Nanobody design against an Actinomycetes tetratricopeptide repeat protein

The target was a tetratricopeptide repeat protein from Actinomycetes, possibly a single domain of it: MRKRALDLLKGTADRRVKAATWDAYGYAHHQLGQHQQATDCYRQTLELYRHLGERFGEAETLTRLGDSHHAADETAAARDTWQRALAILDDLGHPDAVQVRTTLNTLT

The starting nanobody, numbered sequentially along its chain: QVQLQESGGGLVQAGGSLRLSCAASGGTSSIRTMAWFRQAPGKAREFAAGIEWNGDSTDYEDSVKGRFTISRDNAKNTMYLQMNSLKPEDTAVYYCAASPRSGYRSYELIPLYHYWGKGTQVTVSS

Here is the predicted structure of the unmutated complex.
């Protein structure tokens, strides 16, 4: 039991490092205007947070993915992605929901 | 792009105190998390303390808990590290780091931090 629990904790820590690494790559691509590469990186980040059960990390990643879609003039994808982030943030009662809702409300 | 400048390092005797500052400039509205890391000679860079920029969350490495206090002044875009009861093992270069992402359960992860200062030397003599 104790040895198995330690193995699980190590595996979780490795996935958190991988998620942060993919997020950093996604952010760098986004800042360079390389939006397809940014979205590819954020999808890796998203998958890792979903496996970890980290709902806030998932929502934060969806927010960034929406930002990349928006910067690429992919308004429908941005709206859909931000709506998914908002659903999670609302379920958590997290104050980040306020900003995401504001962003969605400013779309035309 | 975000730029970080540390200050407040120096030489101090064991048991003494120092206060480090990190001033942020350029695109600072994107900052969600800031942290202090430190690197002793011949060792890997390691987490010391982290703070959420727009919330109440902080985190500390176990070896500095109760001795170091991280704080922020958002009006000045400045983060601080109050270091009390300093020990020779606290001798290191201290780096300011910033992230556009929340530090929740991730404060200690180097890849979280997208922006880094050049560091300030802290030397604690016996």
């Amino acid at each position: 039991m104790r040895k198995r629990a330690l193995d699980l904790l190590k595996g979780t820590a490795d996935r958190r490092v991988k998620a942060a690494t993919w997020d950093a790559y996604g952010y760098a691509h986004h800042q360079l205007g390389q939006h397809q590469q940014a979205t590819d990186c954020y999808r890796q980040t998203l998958e890792l947070y979903r496996h970890l059960g980290e709902r806030f990390g998932e929502a934060e990643t969806l927010t960034r993915l929406g930002d990349s879609h928006h910067a690429a003039d992919e308004t429908a994808a941005a709206r859909d992605t931000w709506q998914r982030a908002l659903a999670i943030l609302d379920d958590l009662g997290h104050p980040d929901a306020v900003q995401v809702r504001t962003t969605l409300n400013t779309l035309t | 792009q975000v730029q970080l400048q540390e200050s407040g390092g120096g030489l101090v005797q064991a048991g003494g105190s120092l206060r480090l500052s990190c001033a942020a400039s350029g695109g600072t509205s994107s900052i969600r998390t800031m942290a202090w890391f430190r690197q002793a000679p011949g060792k890997a860079r390691e987490f010391a303390a982290g703070i959420e920029w727009n919330g109440d969350s902080t985190d500390y490495e176990d070896s500095v808990k109760g001795r170091f206090t991280i704080s922020r002044d958002n009006a000045k875009n400045t983060m601080y590290l109050q270091m009390n009861s300093l020990k020779p093992e606290d001798t290191a270069v201290y780096y300011c780091a910033a992230s556009p992402r929340s530090g929740y359960r991730s404060y200690e992860l180097i890849p979280l931090y997208h922006y880094w200062g050049k560091g300030t030397q802290v030397t604690v003599s016996s």

All structures and binding effects here were predicted from computer models, not measured.

Round 1 swapped the nanobody's Arg32, in CDR1, for aspartate (Arg32Asp), and predicted affinity decreased. The arginine had formed salt bridges with the target's Glu60 and Asp96. The variant could not be placed reliably on the target, but losing a positive charge beside those acids was a plausible cause.

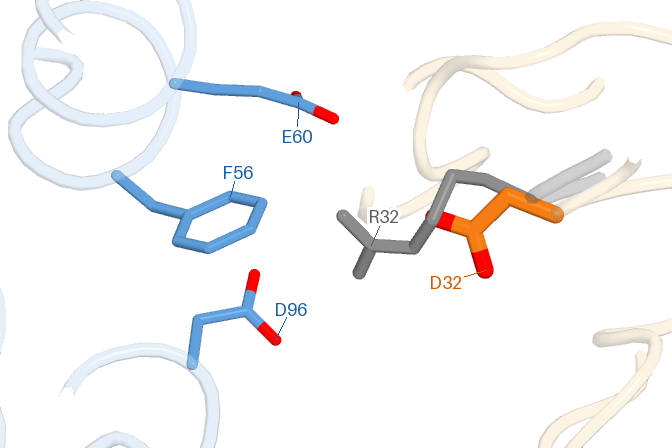
Arg32Asp near target Phe56, Glu60 and Asp96, with the old side chain gray, the new one orange and target residues blue. The close-ups each come from a single predicted structure, whose polar contacts are dashed; some don't hold up in repeat predictions, and the text doesn't count them.

Round 2 tried Arg32Leu, which was predicted to bind far worse. Again no dependable complex emerged. Neutral leucine fared even worse than aspartate, so the missing salt bridges seemed a likelier shared cause than charge repulsion.

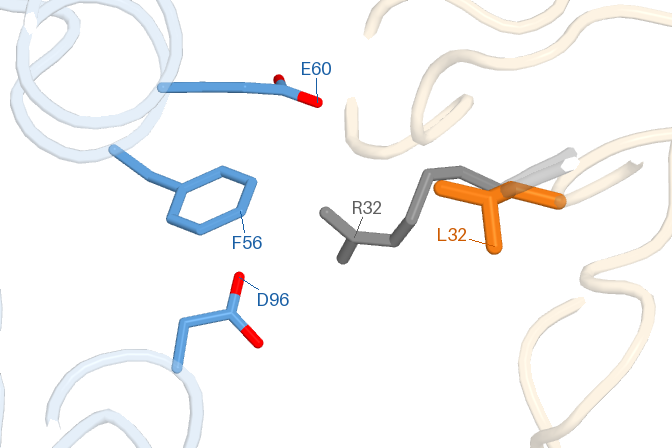
Arg32Leu with target Phe56, Glu60 and Asp96.

Round 3 moved to CDR3 with Leu109Glu, a much poorer predicted binder. Leucine had rested against the target's Arg16 and Val17. Glutamate might in principle have paired with the arginine, but the binding mode became uncertain, suggesting that nonpolar contact mattered more here.

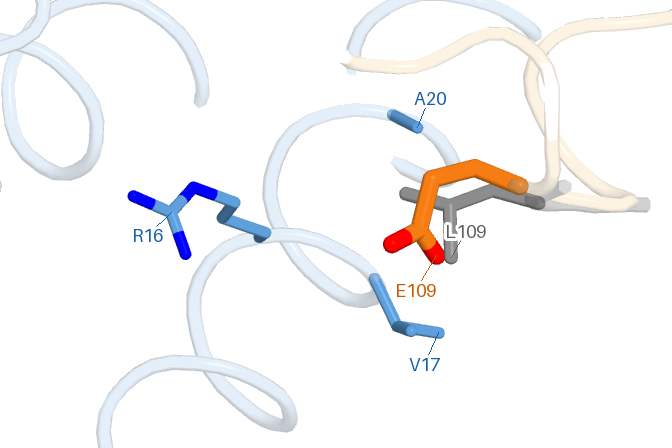
Leu109Glu with target Arg16, Val17 and Ala20.

With Leu109Tyr in round 4, predicted binding was weaker. The model settled on no clear arrangement, and tyrosine's rigid ring may have fitted poorly where leucine had met the target's Arg16 and Val17.

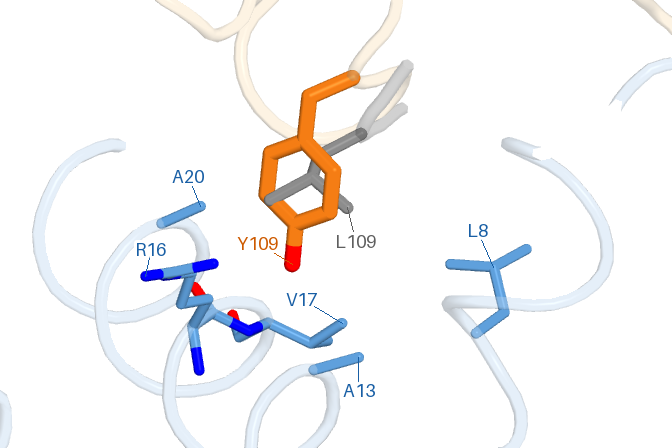
Leu109Tyr with target Ala13, Arg16, Val17 and Ala20.

Round 5 made the CDR3 swap Ser102His, and predicted affinity increased. Histidine kept serine's contact with the target's Phe56 and its backbone hydrogen bond to Glu60, while its longer, polar side chain also reached His94 and hydrogen-bonded to Asp96. The nanobody's Tyr104 gained a hydrogen bond to His94 too. These additions apparently outweighed the loss of Arg32's salt bridge to target Glu60 and Arg101's hydrogen bond to the backbone of target Gly57. This became the best design so far.

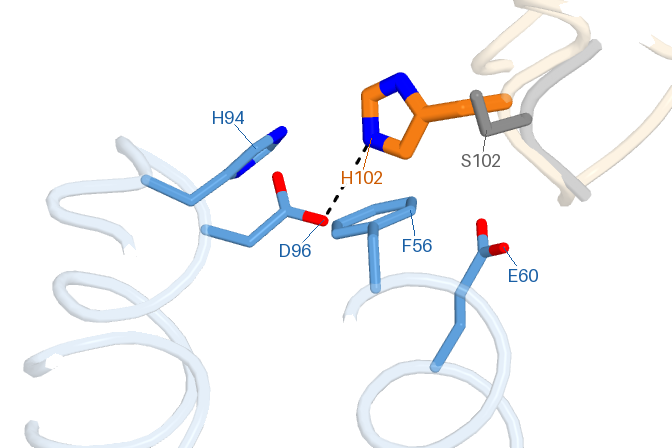
Ser102His with target Phe56, Glu60, His94 and Asp96.

Tyr115Trp, in round 6, left predicted affinity about unchanged. At the end of CDR3, tyrosine had both leaned on and hydrogen-bonded to the target's Tyr27. Tryptophan kept only the packing, so either the bond was worth little or the larger ring made up for it. Tyrosine stayed.

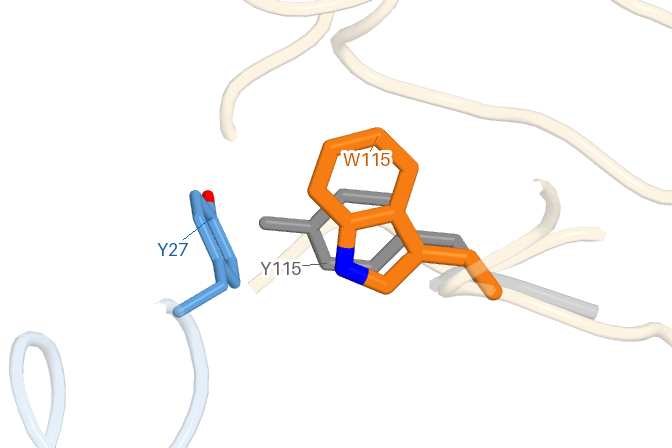
Tyr115Trp with target Tyr27.

Round 7 introduced Ser106Asp in CDR3, which was predicted to bind better. Serine had only grazed the target's Arg16, whereas aspartate formed a salt bridge with it, probably the source of the gain. The nanobody's Arg101 also recovered its hydrogen bond to the Gly57 backbone. The best design so far now carried His102 and Asp106.

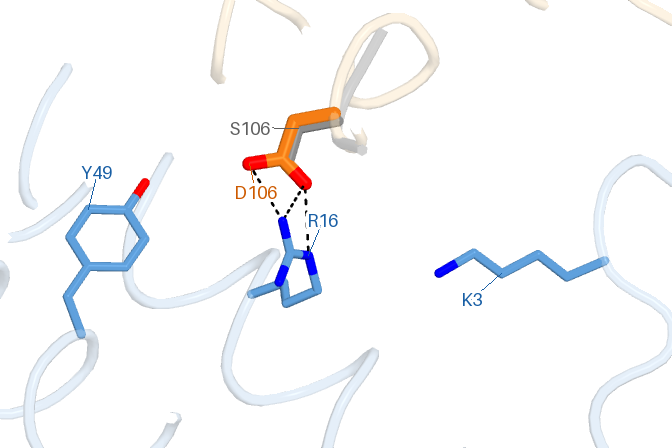
Ser106Asp with target Lys3, Arg16 and Tyr49.

Round 8 tested Leu109Phe, and predicted affinity decreased sharply. Leucine's fit against the target's Arg16 and Val17 gave way to an unresolved binding mode. Since phenylalanine is nonpolar, shape seemed to matter as well as hydrophobicity, although why it fared worse than tyrosine was unclear.

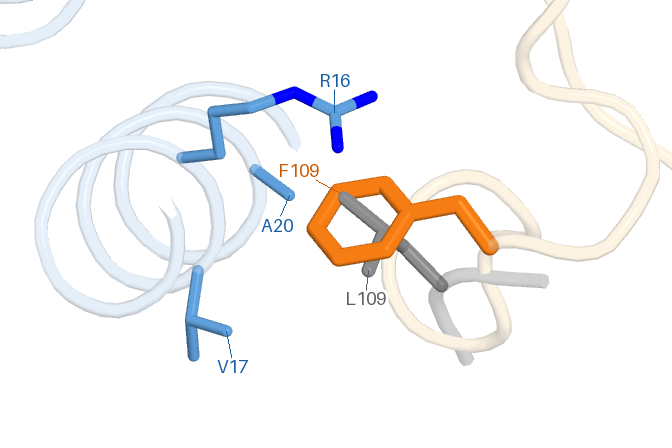
Leu109Phe with target Arg16, Val17 and Ala20.

In round 9, Arg101Tyr gave a far poorer predicted binder. This CDR3 arginine had lain against the target's Asp23 and Glu60, forming salt bridges with both, and had hydrogen-bonded to Thr61 and the Gly57 backbone. The variant had no trustworthy placement, presumably because a neutral ring could not satisfy this acidic site.

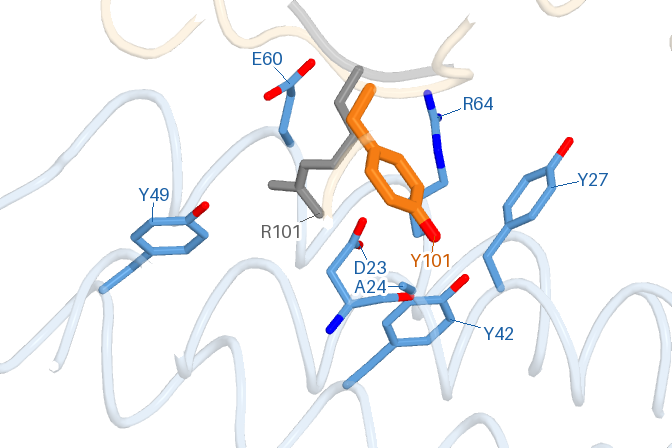
Arg101Tyr laid onto the earlier design's pose, with target Asp23, Tyr27, Glu60 and Arg64.

Round 10's Leu109Ile was predicted to bind about as well as the best design so far. Isoleucine made the same contacts with the target's Arg16 and Val17. Together with the earlier swaps, this pointed to a site suited to a medium-sized aliphatic side chain. Leucine was retained.

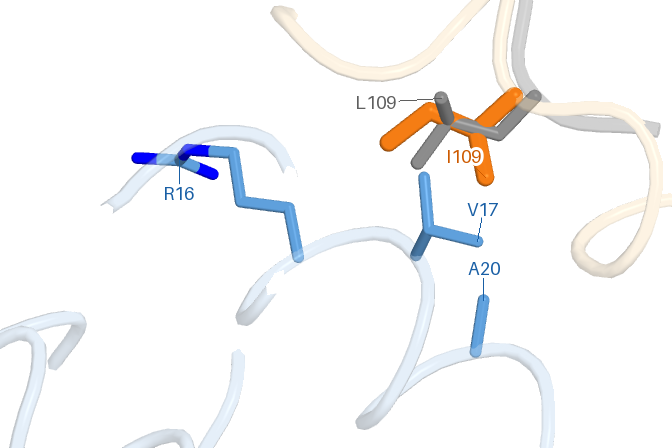
Leu109Ile with target Arg16, Val17 and Ala20.

Round 11 applied the reversal His102Ser, and predicted binding was weaker. Serine still touched the target's Phe56 and kept the backbone bond to Glu60, but the hydrogen bond to Asp96 disappeared, as did the one from the nanobody's Tyr104 to His94. Arg32 regained its salt bridges to the target's Glu60 and Asp96, which suggested that it and His102 competed for this patch and that histidine served it better.

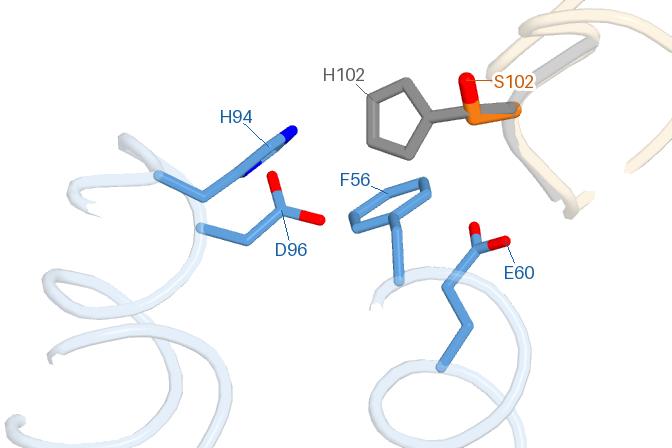
His102Ser with target Phe56, Glu60, His94 and Asp96.

Pro111Phe followed in round 12 and was predicted to bind much worse. The CDR3 proline had sat against Ala20 and Thr21 on a target helix, while phenylalanine met only Ala20. The large ring probably could not lie as close, and the loop may also have missed proline's rigidity.

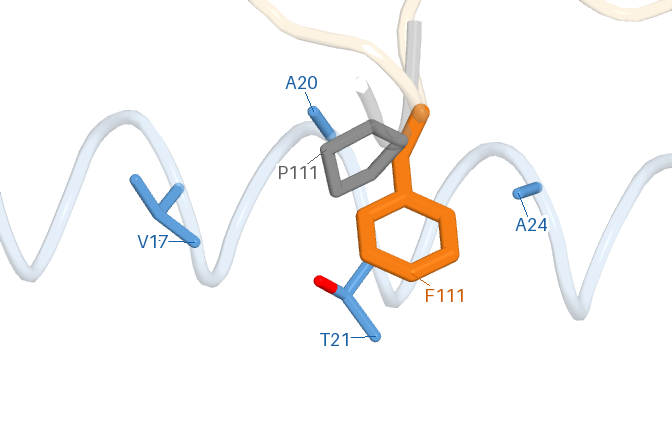
Pro111Phe with target Val17, Ala20, Thr21 and Ala24.

After Tyr104Val in round 13, predicted affinity decreased. Valine preserved this CDR3 position's contact with the target's Phe56 but could not hydrogen-bond to His94. Tyrosine's hydroxyl, its broad ring or both likely contributed.

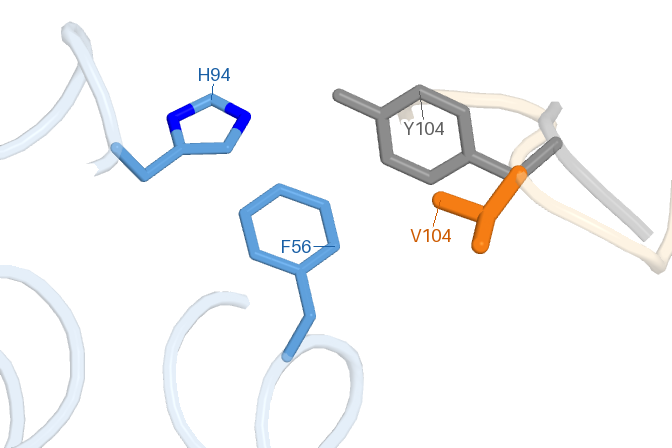
Tyr104Val with target Phe56 and His94.

Round 14 tried Arg101His, and predicted binding was far weaker. As with tyrosine, no reliable complex was obtained. Histidine is shorter than arginine and mostly neutral, so it probably could not bridge the target's Asp23 and Glu60 or reproduce the bonds to Gly57 and Thr61.

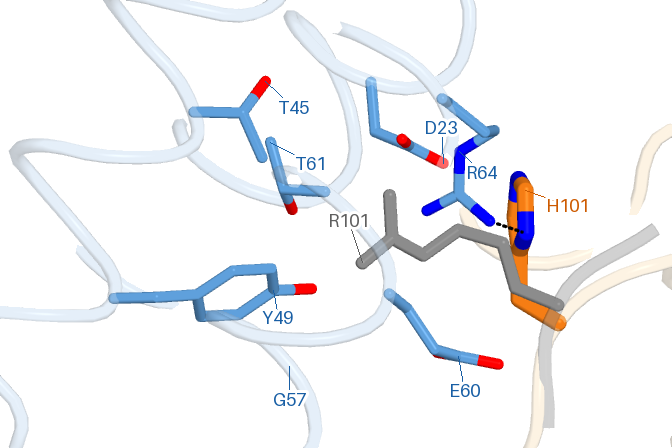
Arg101His with target Asp23, Gly57, Glu60 and Thr61.

Round 15 swapped a CDR1 residue, Ser30Phe, with little change in predicted affinity. Both side chains merely brushed the target's Tyr27, so the extra bulk seemed to find no useful surface. Serine stayed.

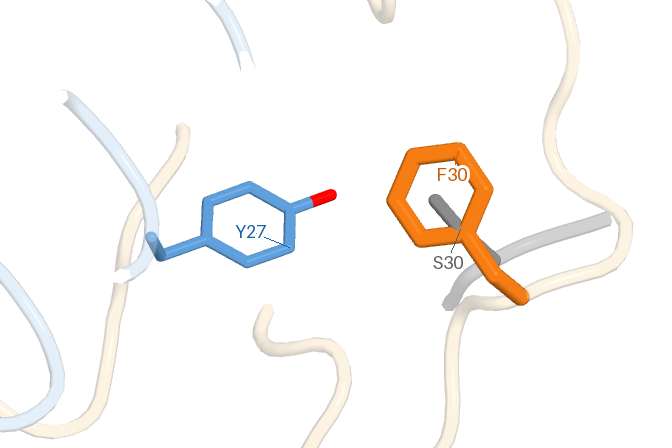
Ser30Phe with target Tyr27.

Asp59Asn, in round 16, was a comparable predicted binder. Neither residue at this CDR2 position made lasting contact with the target, which probably explained why the charge mattered so little. The swap was not kept.

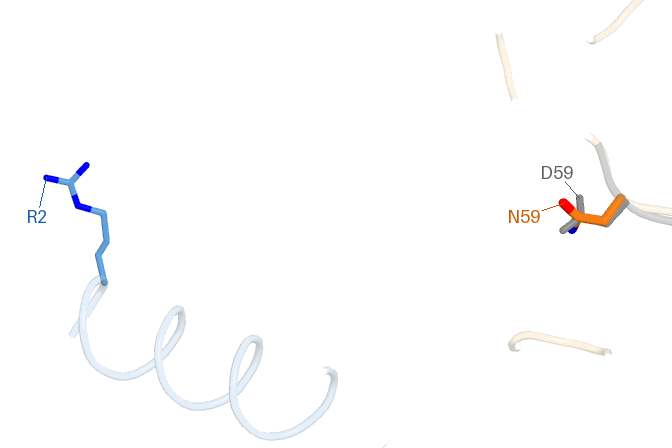
Asp59Asn with target Arg2.

In round 17, Asp106Gly was predicted to bind worse. The salt bridge to the target's Arg16 shrank to a glancing contact. The nanobody's Arg101 also lost its bond to Gly57 and Leu109 its contact with Val17, and a new backbone hydrogen bond from Arg105 to Arg16 apparently did not compensate. Aspartate had now outperformed both serine and glycine, supporting the value of the charge pair.

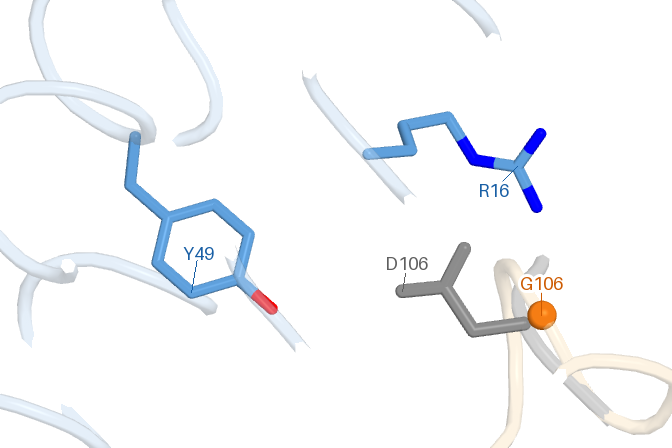
Asp106Gly with target Arg16 and Tyr49.

Round 18 made Pro100Val in CDR3, and predicted affinity increased greatly. Both residues lay against the target's Tyr27, and valine actually lacked proline's backbone hydrogen bond to Arg64, so the contacts did not explain the gain. Releasing proline's backbone constraint may have let the loop settle better. Val100 joined the best design so far.

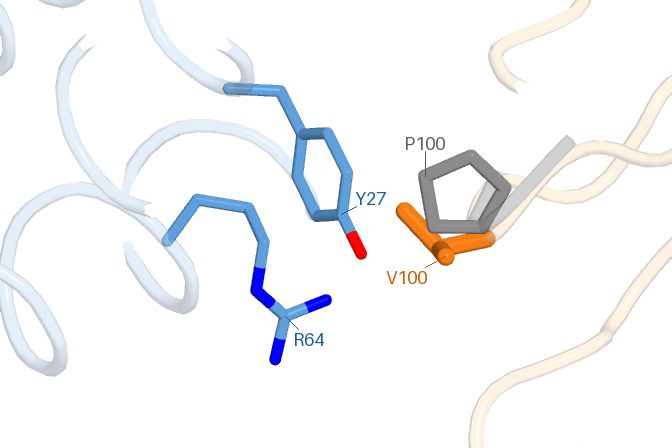
Pro100Val with target Tyr27 and Arg64.

With Arg105Asn in round 19, predicted binding held roughly steady. The CDR3 arginine's salt bridge to Glu54, in a target loop, was replaced by a faint touch on Arg16, and the nanobody's Arg101 came up against the like-charged target Arg64. The salt bridge thus appeared dispensable, though the swap was not adopted.

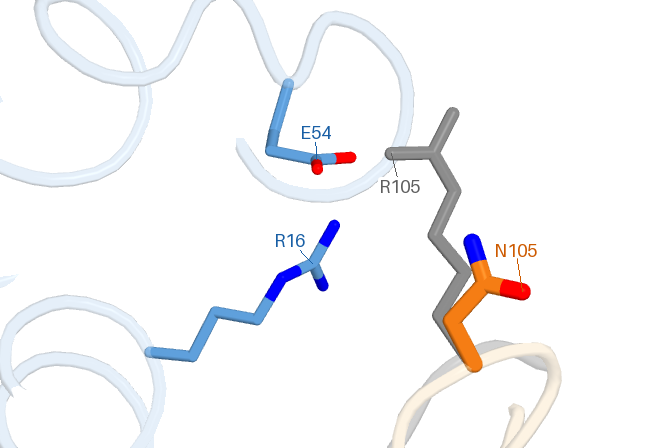
Arg105Asn with target Arg16 and Glu54.

The best design overall combined Pro100Val, Ser102His and Ser106Asp. It had a confidently modelled interface and was a far better predicted binder than the starting nanobody: QVQLQESGGGLVQAGGSLRLSCAASGGTSSIRTMAWFRQAPGKAREFAAGIEWNGDSTDYEDSVKGRFTISRDNAKNTMYLQMNSLKPEDTAVYYCAASVRHGYRDYELIPLYHYWGKGTQVTVSS

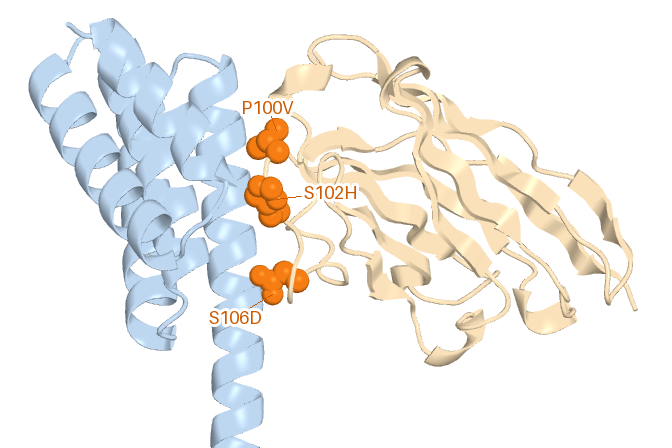
The final complex, with the target pale blue, the nanobody pale orange and side chains that differ from the start as orange spheres.

On this target, the predictions favored an interface carried by CDR3, with charges matched to their partners. The nanobody needed arginine at 101 for the target's Asp23 and Glu60, and did best with aspartate at 106 for Arg16. His102 and Tyr104 supplied rings able to hydrogen-bond around the target's Phe56, His94 and Asp96. Compact nonpolar side chains suited the helical surface: valine at 100 against target Tyr27, leucine or isoleucine at 109 against Arg16 and Val17, and proline at 111 against Ala20 and Thr21. Position 115 accepted tyrosine or tryptophan, and the swaps at 30, 59 and 105 made little difference.

The predictions disfavored aromatic rings at 101, 109 and 111, glutamate at 109, and smaller side chains at 102, 104 and 106. Replacing Arg32 also lowered predicted affinity, but that was tested only before His102 arrived, and Arg32 was not among the final design's contacts.